# Side chains at a helical binder's interface with RelE

The site on the bacterial addiction module toxin RelE poses a problem of mixed chemistry. Its strands display aromatic and aliphatic side chains close to charged ones, so a binder must cover nonpolar surface without stranding polar groups.

Target sequence: MRIISKRTLVDFWLVHAAAQRPLDEWFRFVRRAEWENSQDIKRDFASASFLGDNRVVFNIGGNKFRLIVWVNYAAQAVYIKFIGTHAEYDKIDVEKI

Starting binder, a 78-residue miniprotein: DELYEEIEELMFQLMVALSENEHDKAVEIMEKIIDLVENKKIKRALRELARNVYSKSSKENYEAFFALYELIEEDMSQ

The two are predicted to dock like this:
């Protein structure tokens, strides 16, 4: 998958050092992945949640961080919409992400 | 930078419009980005995509989108 963008992840882990390793592992895995549907994502990330409108929530670093992406399967693209702590995630309106 | 955040949001809205084959909406979004950017290479890439969005395949439009995205990323890094 093409990921838009690693810079968003790097900017986050410069402030949250504990996110660096699990986000880099997620990034390297997903860049090689060829997801064609949500079942492929769930196979690779069993704890992933699906919000509708091609939005996916990943648990990063166990339960420390939440990553929300938008997926375009036809384009083979993953667009990073949100990265934060679980506390920051609980405060956002996911319908507006 | 508030300008940059606005461009990033419009780029996402452009990708969504392309994914839904909403070509008139895609052109409107591209025109908004053209009005915000100063870089002539970026303006030309946007005008090229806007000319081709109705006649090119979805695959070709996505490739043009990614080339546009790379130009914007390069402009940000300066």
């Amino acid at each position: 998958m093409r990921i838009i963008s690693k810079r968003t992840l790097v900017d986050f882990w410069l402030v949250h050092a504990a996110a660096q390793r699990p986000l880099d592992e997620w990034f390297r895995f997903v860049r090689r992945a060829e997801w064609e549907n949500s079942q492929d994502i769930k196979r690779d990330f069993a704890s992933a949640s699906f919000l509708g409108d091609n939005r996916v929530v990943f648990n990063i670093g166990g339960n420390k961080f939440r990553l929300i992406v938008w997926v375009n399967y036809a384009a083979q693209a993953v667009y990073i919409k949100f990265i934060g702590t679980h506390a920051e995630y609980d405060k956002i309106d996911v319908e507006k992400i | 930078d508030e300008l940059y955040e606005e461009i990033e949001e419009l780029m996402f809205q452009l990708m969504v419009a392309l994914s839904e084959n909403e070509h008139d909406k895609a052109v409107e979004i591209m025109e908004k980005i053209i009005d915000l950017v100063e870089n002539k290479k970026i303006k030309r890439a946007l005008r090229e995509l806007a000319r081709n969005v109705y006649s090119k395949s979805s695959k070709e439009n996505y490739e043009a989108f990614f080339a546009l995205y790379e130009l914007i990323e390069e402009d940000m890094s300066q």

All structures and binding outcomes here are computed, not measured. A script chooses the substitutions, and each variant is compared with its parent, the best design so far. Substitutions always refer to the binder, which meets the target through helix 1 (positions 4–20 here) and helix 4 (positions 62–76).

## The strand surface and the adjoining helix

V16T+F66Y+E73D alters V16, which rests on target W70; F66, which covers target R2, I4 and A77; and E73, which forms a salt bridge with target R7. Versus the parent, this variant is predicted to be a far weaker binder. No reliable complex emerges. Adding hydroxyls at nonpolar contacts and shortening the acid could each contribute.

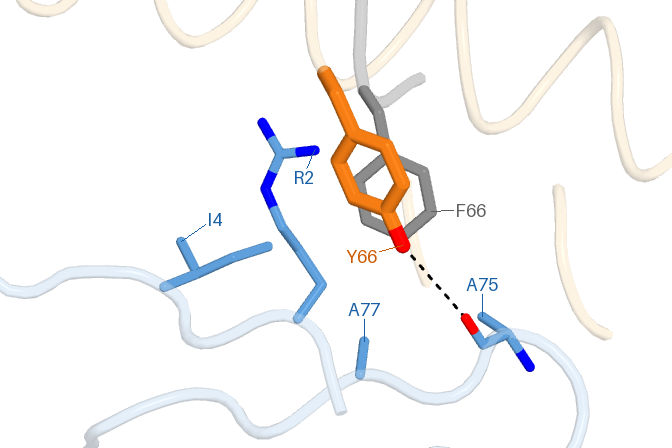
F66Y beside target R2, I4, A75 and A77, with the old side chain gray, the new one orange and target residues blue. The close-ups each come from a single predicted structure, whose polar contacts are dashed; some don't hold up in repeat predictions, and the text doesn't count them.

M11F+M15D+V16H replaces M11, which grazes target Y79, and M15 and V16, which both lie against target W70. Binding is expected to fall sharply. The binder again has no dependable placement, plausibly because charged and polar groups suit the tryptophan's surface poorly.

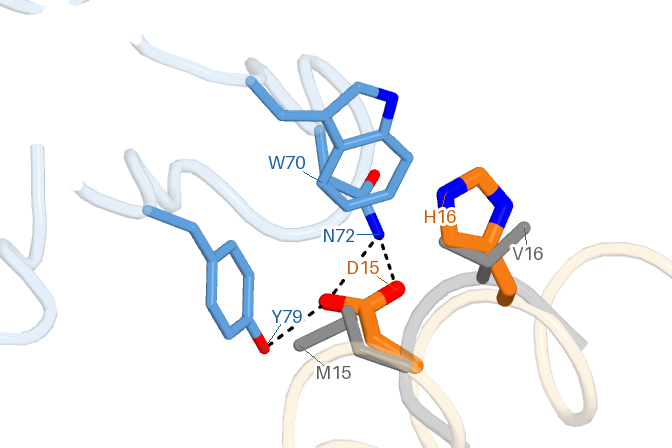
M15D+V16H near target W70, N72 and Y79.

E5Y+E70D+M76F changes three residues with no stable target contact. It leaves the design a stronger binder in the prediction and becomes the parent. Y5 hydrogen-bonds to target D11, D70 pairs with target R2, and F76 makes a backbone hydrogen bond to target R7. Binder Y4 also engages target S5 and R7. The interface appears to widen, though no single substitution can be credited.

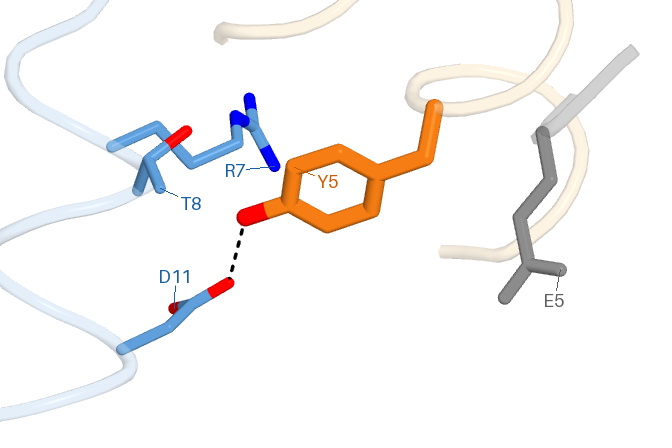
E5Y near target R7, T8 and D11.

## Around target N72 and Y79

Y62D+D70Y+E73S affects Y62, which hydrogen-bonds to target N72 and covers A74 and A75; D70, the partner of target R2; and E73, now only brushing target S5. The variant performs far worse than the parent in the model. D62 keeps only target A75, Y70 scarcely reaches R2, and S73 has no lasting contact. Binder E63 takes over the R2 salt bridge, but apparently cannot offset the losses.

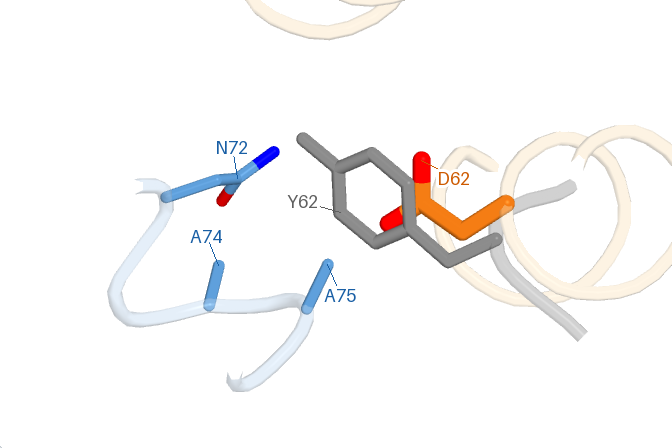
Y62D beside target N72, A74 and A75.

F12Y+S19N+Y62F revisits Y62, along with S19, which skims target W70 and N72, and F12, which packs against target W70, Y79 and K81 and makes a backbone hydrogen bond to Y79. This variant is computed to be the weaker binder. Y12 keeps those contacts and N19 stays marginal. F62 still covers the alanines but lacks the hydroxyl that bonds to target N72, a likely cost.

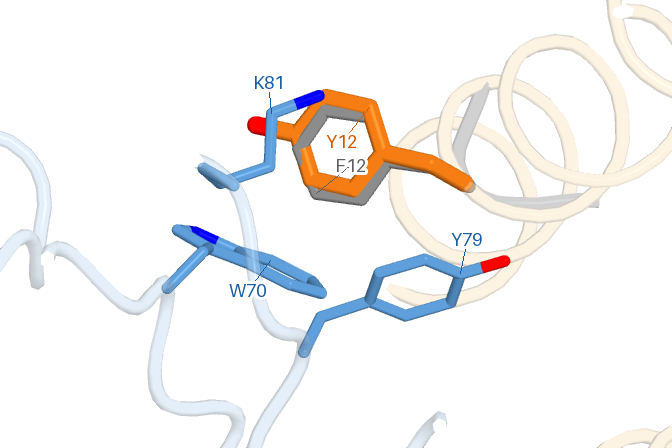
F12Y among target W70, Y79 and K81.

F12Y alone changes the same ring against target W70, Y79 and K81. Binding is expected to stay about level, and the parent is retained. The contacts at position 12 persist, suggesting that the preceding decline comes from Y62F or S19N.

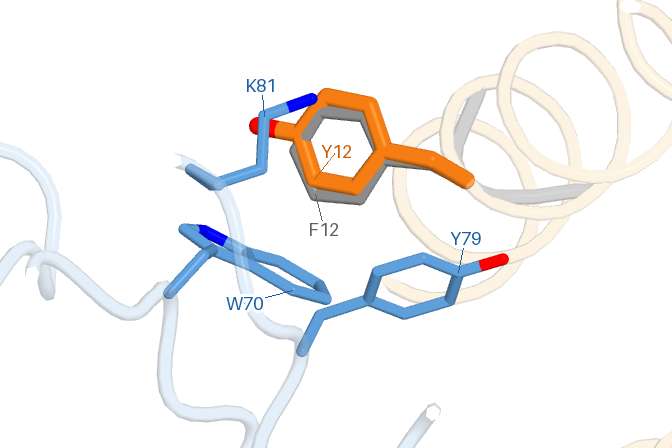
The single substitution F12Y with target W70, Y79 and K81.

## Target R7 and the rim of the site

M11I+F76D replaces M11, at the edge of target Y79, and F76, whose backbone bonds to target R7. It leaves a weaker predicted binder. D76 gains a salt bridge with R7, but I11 makes no steady contact and binder F12 loses its backbone bond to target Y79. An exposed ion pair may be too little compensation.

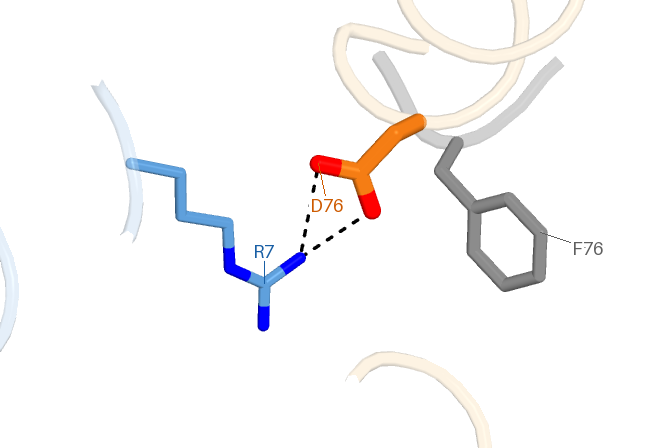
F76D next to target R7.

Y4D+Y62Q removes the tyrosine touching target S5 and R7 and the one spanning target N72, A74 and A75. The modelled variant fares far worse than the parent and finds no trustworthy pose. Smaller polar side chains probably cannot replace rings that both pack and hydrogen-bond.

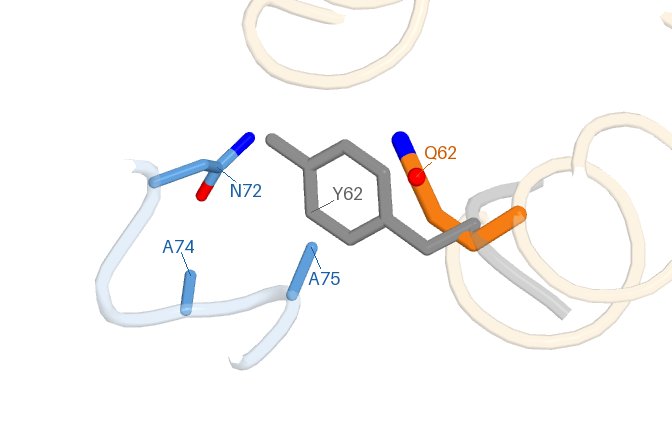
Y62Q near target N72, A74 and A75.

Y4E+E9N+D70E changes Y4 again, plus E9 and D70, which form salt bridges with target K81 and R2 respectively. Relative to the parent, it is predicted to be the weaker binder. E70 keeps its bridge, whereas E4 and N9 disengage and binder Y5 loses target D11. The loss therefore seems to lie in helix 1.

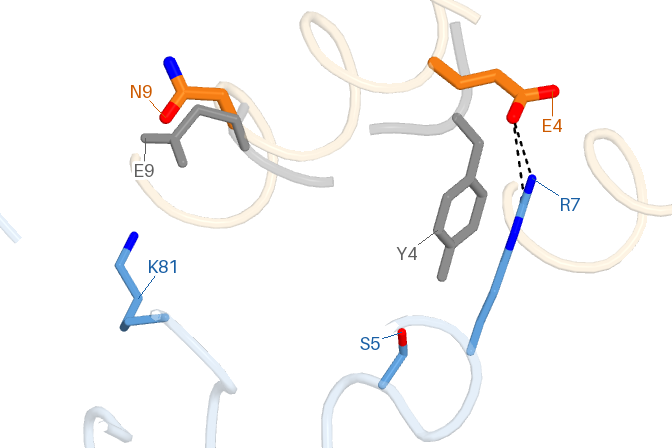
Y4E+E9N with target S5, R7 and K81.

## Helix 1 along target W70 and Y79

M11Q replaces a methionine that has only slight contact with target Y79. Binding is expected to decrease. Q11 is equally marginal, and binder Y4 loses its hydrogen bond to target S5. The local contacts do not explain this result.

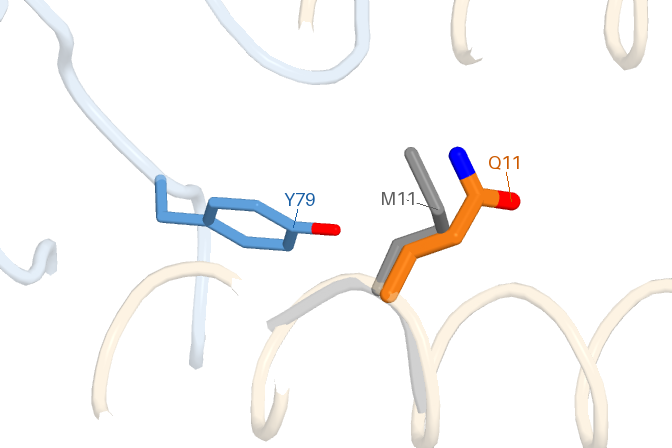
M11Q beside target Y79.

E8D+M15F alters E8, which hydrogen-bonds to target S5 and, through a backbone bond, to Y79, and M15, which sits on target W70 and A75. The pair yields a stronger predicted binder and is carried forward. F15 spreads across target W70, N72, A75, A77 and Y79, while D8 gives up S5 for further packing and hydrogen bonding with Y79. The ring plausibly fills this patch better than methionine, although its effect is not isolated.

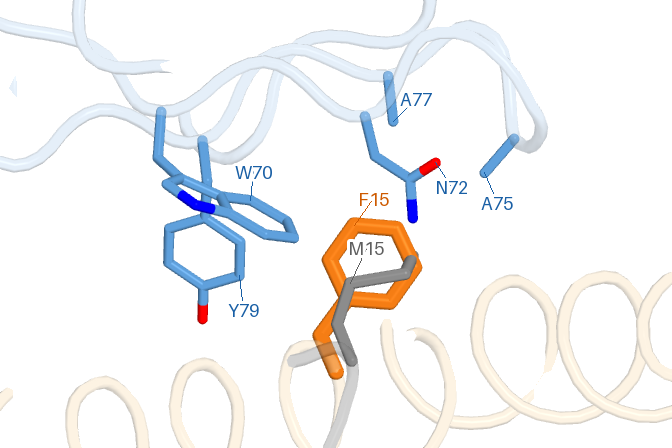
M15F against target W70, N72, A75, A77 and Y79.

E9N+V16I changes the partner of target K81 and the valine on target W70. The variant performs far worse in the prediction. I16 still meets W70, but N9 loses the salt bridge. Both variants containing E9N decline, which points to the charge, though the extra bulk at 16 may also matter.

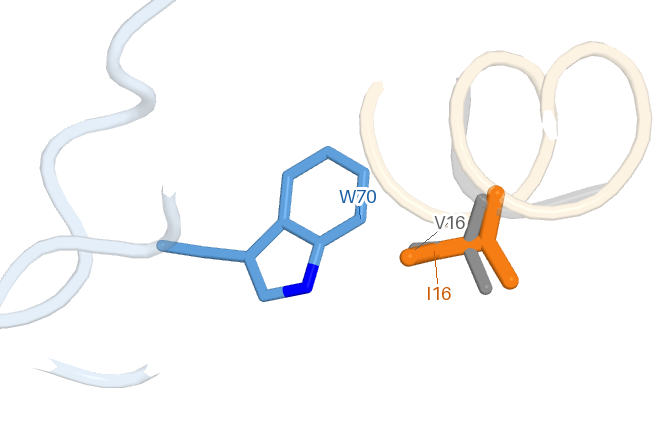
V16I beside target W70.

S19A removes a hydroxyl at the fringe of target W70 and N72. The result is predicted to be about as good a binder as the parent, which stays. A19 is just as peripheral, so the hydroxyl appears dispensable.

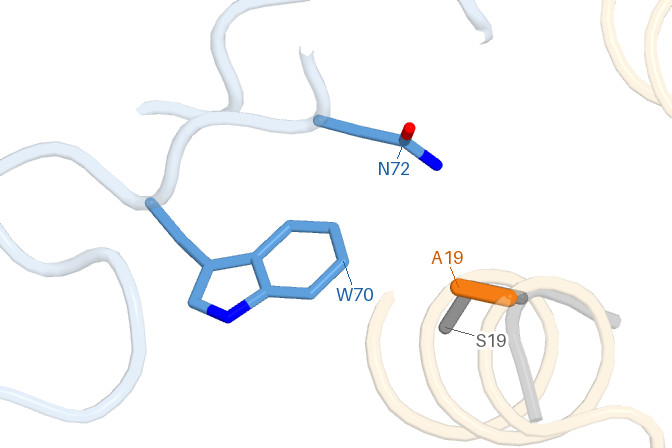
S19A near target W70 and N72.

M11Y+F65L replaces two residues that graze target Y79, with F65 also brushing target I4. Binding is expected to drop. Y11 reaches I4 and L65 withdraws, while binder F12 loses its backbone bond to target Y79, F15 leaves Y79, and F66 leaves I4. Changes at these marginal positions seem to disturb their better-placed neighbors.

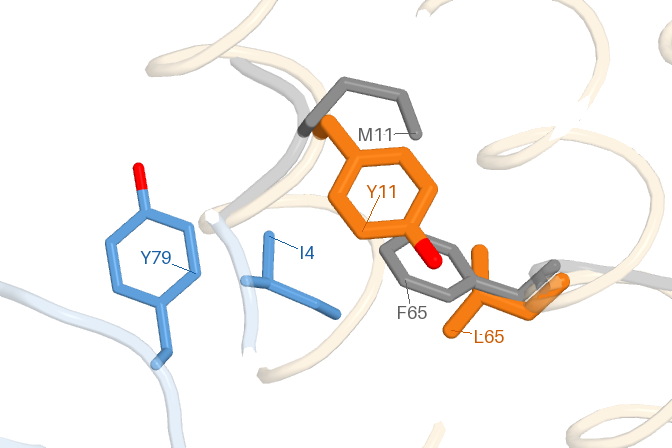
M11Y+F65L with target I4 and Y79.

E20K reverses a charge that has no persistent target contact. It leaves predicted binding essentially unchanged and is not adopted. K20 also makes no contact, consistent with a position outside the interface.

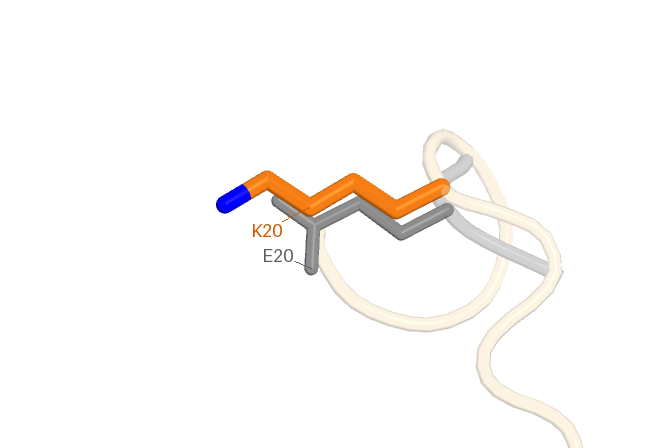
E20K, with no target residue close enough to draw.

D8M replaces the aspartate that packs against target Y79 and bonds to it, partly through the backbone. The variant outperforms the parent in the model and replaces it. M8 retains only the backbone bond, so the contacts do not account for the gain. One possibility is that methionine avoids the cost of stripping water from a carboxylate, while also favoring a helix more than aspartate does.

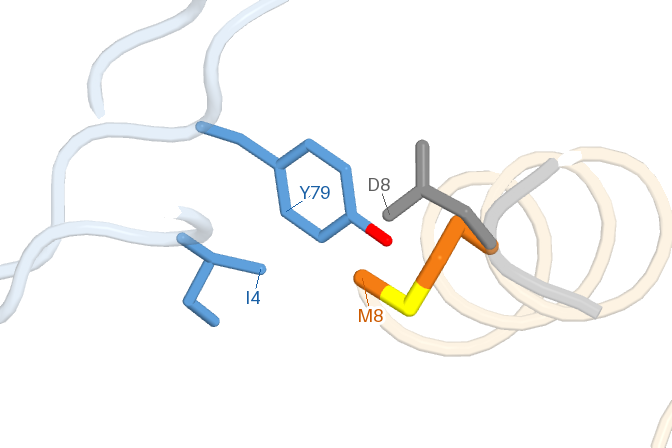
D8M near target I4 and Y79.

## Both helices across the strands

M8T+F15Y+Y62A changes M8, with its backbone bond to target Y79; F15, on the patch from target W70 to Y79; and Y62, on target N72, A74 and A75. This variant is predicted to be a much weaker binder. The complex can no longer be placed with confidence. Losing the ring at 62 is a likely cause, but a hydroxyl at 15 or a β-branched residue at 8 could add to it.

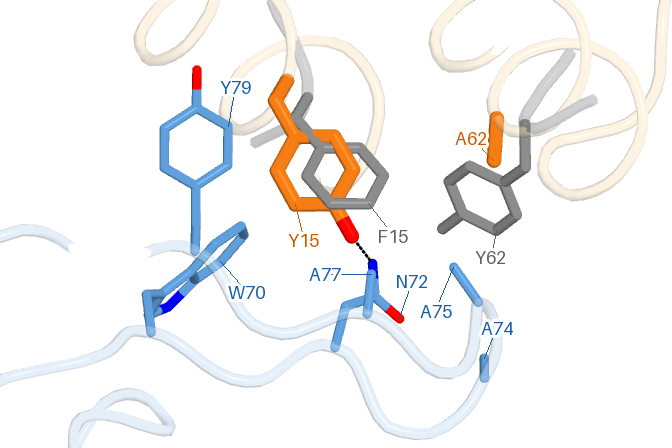
F15Y+Y62A with target W70, N72, A74, A75, A77 and Y79.

D1E+F12Y+Y62L involves D1, a loop residue skimming target R7; F12, on target W70, Y79 and K81; and Y62 on target N72 and the alanines. Binding is expected to decrease steeply. E1 has no stable contact, Y12 additionally reaches target I97, and L62 only brushes target N72 and A75. Since F12Y alone was neutral earlier, Y62L is the main suspect: leucine supplies neither the flat ring nor the hydroxyl.

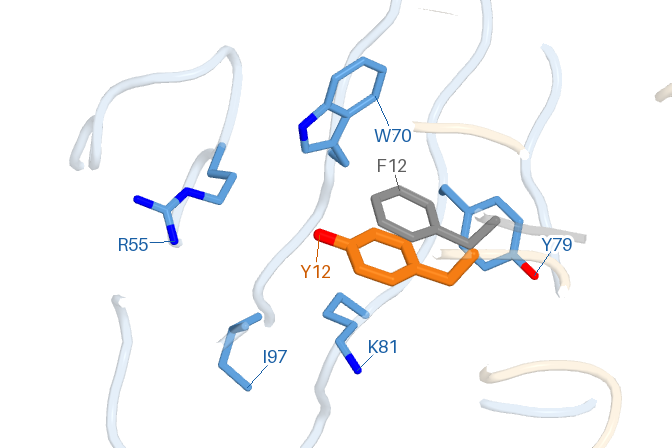
F12Y with target R55, W70, Y79, K81 and I97.

M11N+F66Y+E73L alters M11, beside target Y79; F66, on target R2, I4, A75 and A77; and E73, which lightly touches target S5 and R7. It leaves a far weaker predicted binder. N11 remains marginal and L73 packs on R7, but Y66 loses both alanines, and binder Y4 and Y5 lose their hydrogen bonds to the target. A hydroxyl may fit poorly against the alanines, which would agree with the earlier F66Y variant.

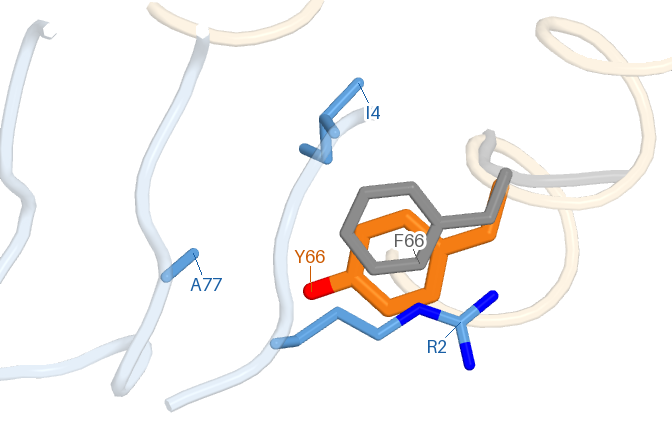
F66Y near target R2, I4 and A77, with the old binder overlaid on the new pose.

## The resulting interface

The best design overall is the D8M variant, which differs from the start by E5Y+E8M+M15F+E70D+M76F. It is predicted to bind far better than the starting design, with a confidently modelled interface.

Final sequence: DELYYEIMELMFQLFVALSENEHDKAVEIMEKIIDLVENKKIKRALRELARNVYSKSSKENYEAFFALYDLIEEDFSQ

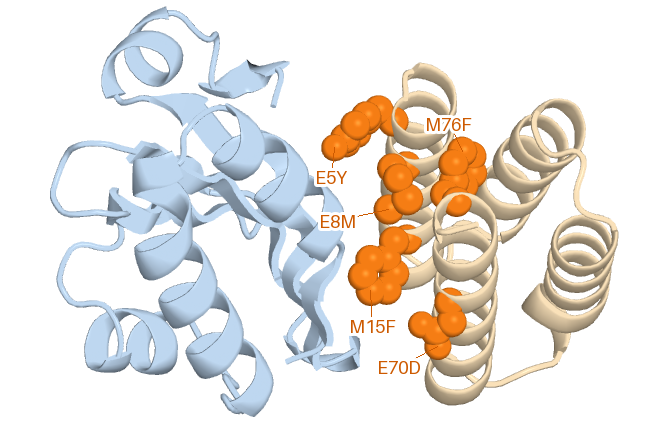
The whole final complex, with the target pale blue, the binder pale orange and side chains that differ from the start as orange spheres.

The predictions favor a nonpolar center on RelE's strands: binder F12, F15 and V16 around target W70 and Y79, and F66 and Y69 over target I4, with F66 extending to the alanines. In the models, position 12 accepts tyrosine, and position 8 does better with methionine than with aspartate.

At the rim, the predictions favor tyrosines that both pack and hydrogen-bond: Y62 at target N72, A74 and A75, Y4 at target S5 and R7, and Y5 at target T8 and D11. Acids at binder positions 9 and 70 pair with target K81 and R2, and F76 meets target R7 through a backbone bond. Positions 19 and 20 tolerate the single changes tried.

Much of this evidence comes from combined substitutions. With that caveat, the predictions argue against replacing Y62, Y4 or M11, neutralizing E9, or putting polar groups at positions 15, 16 and 66.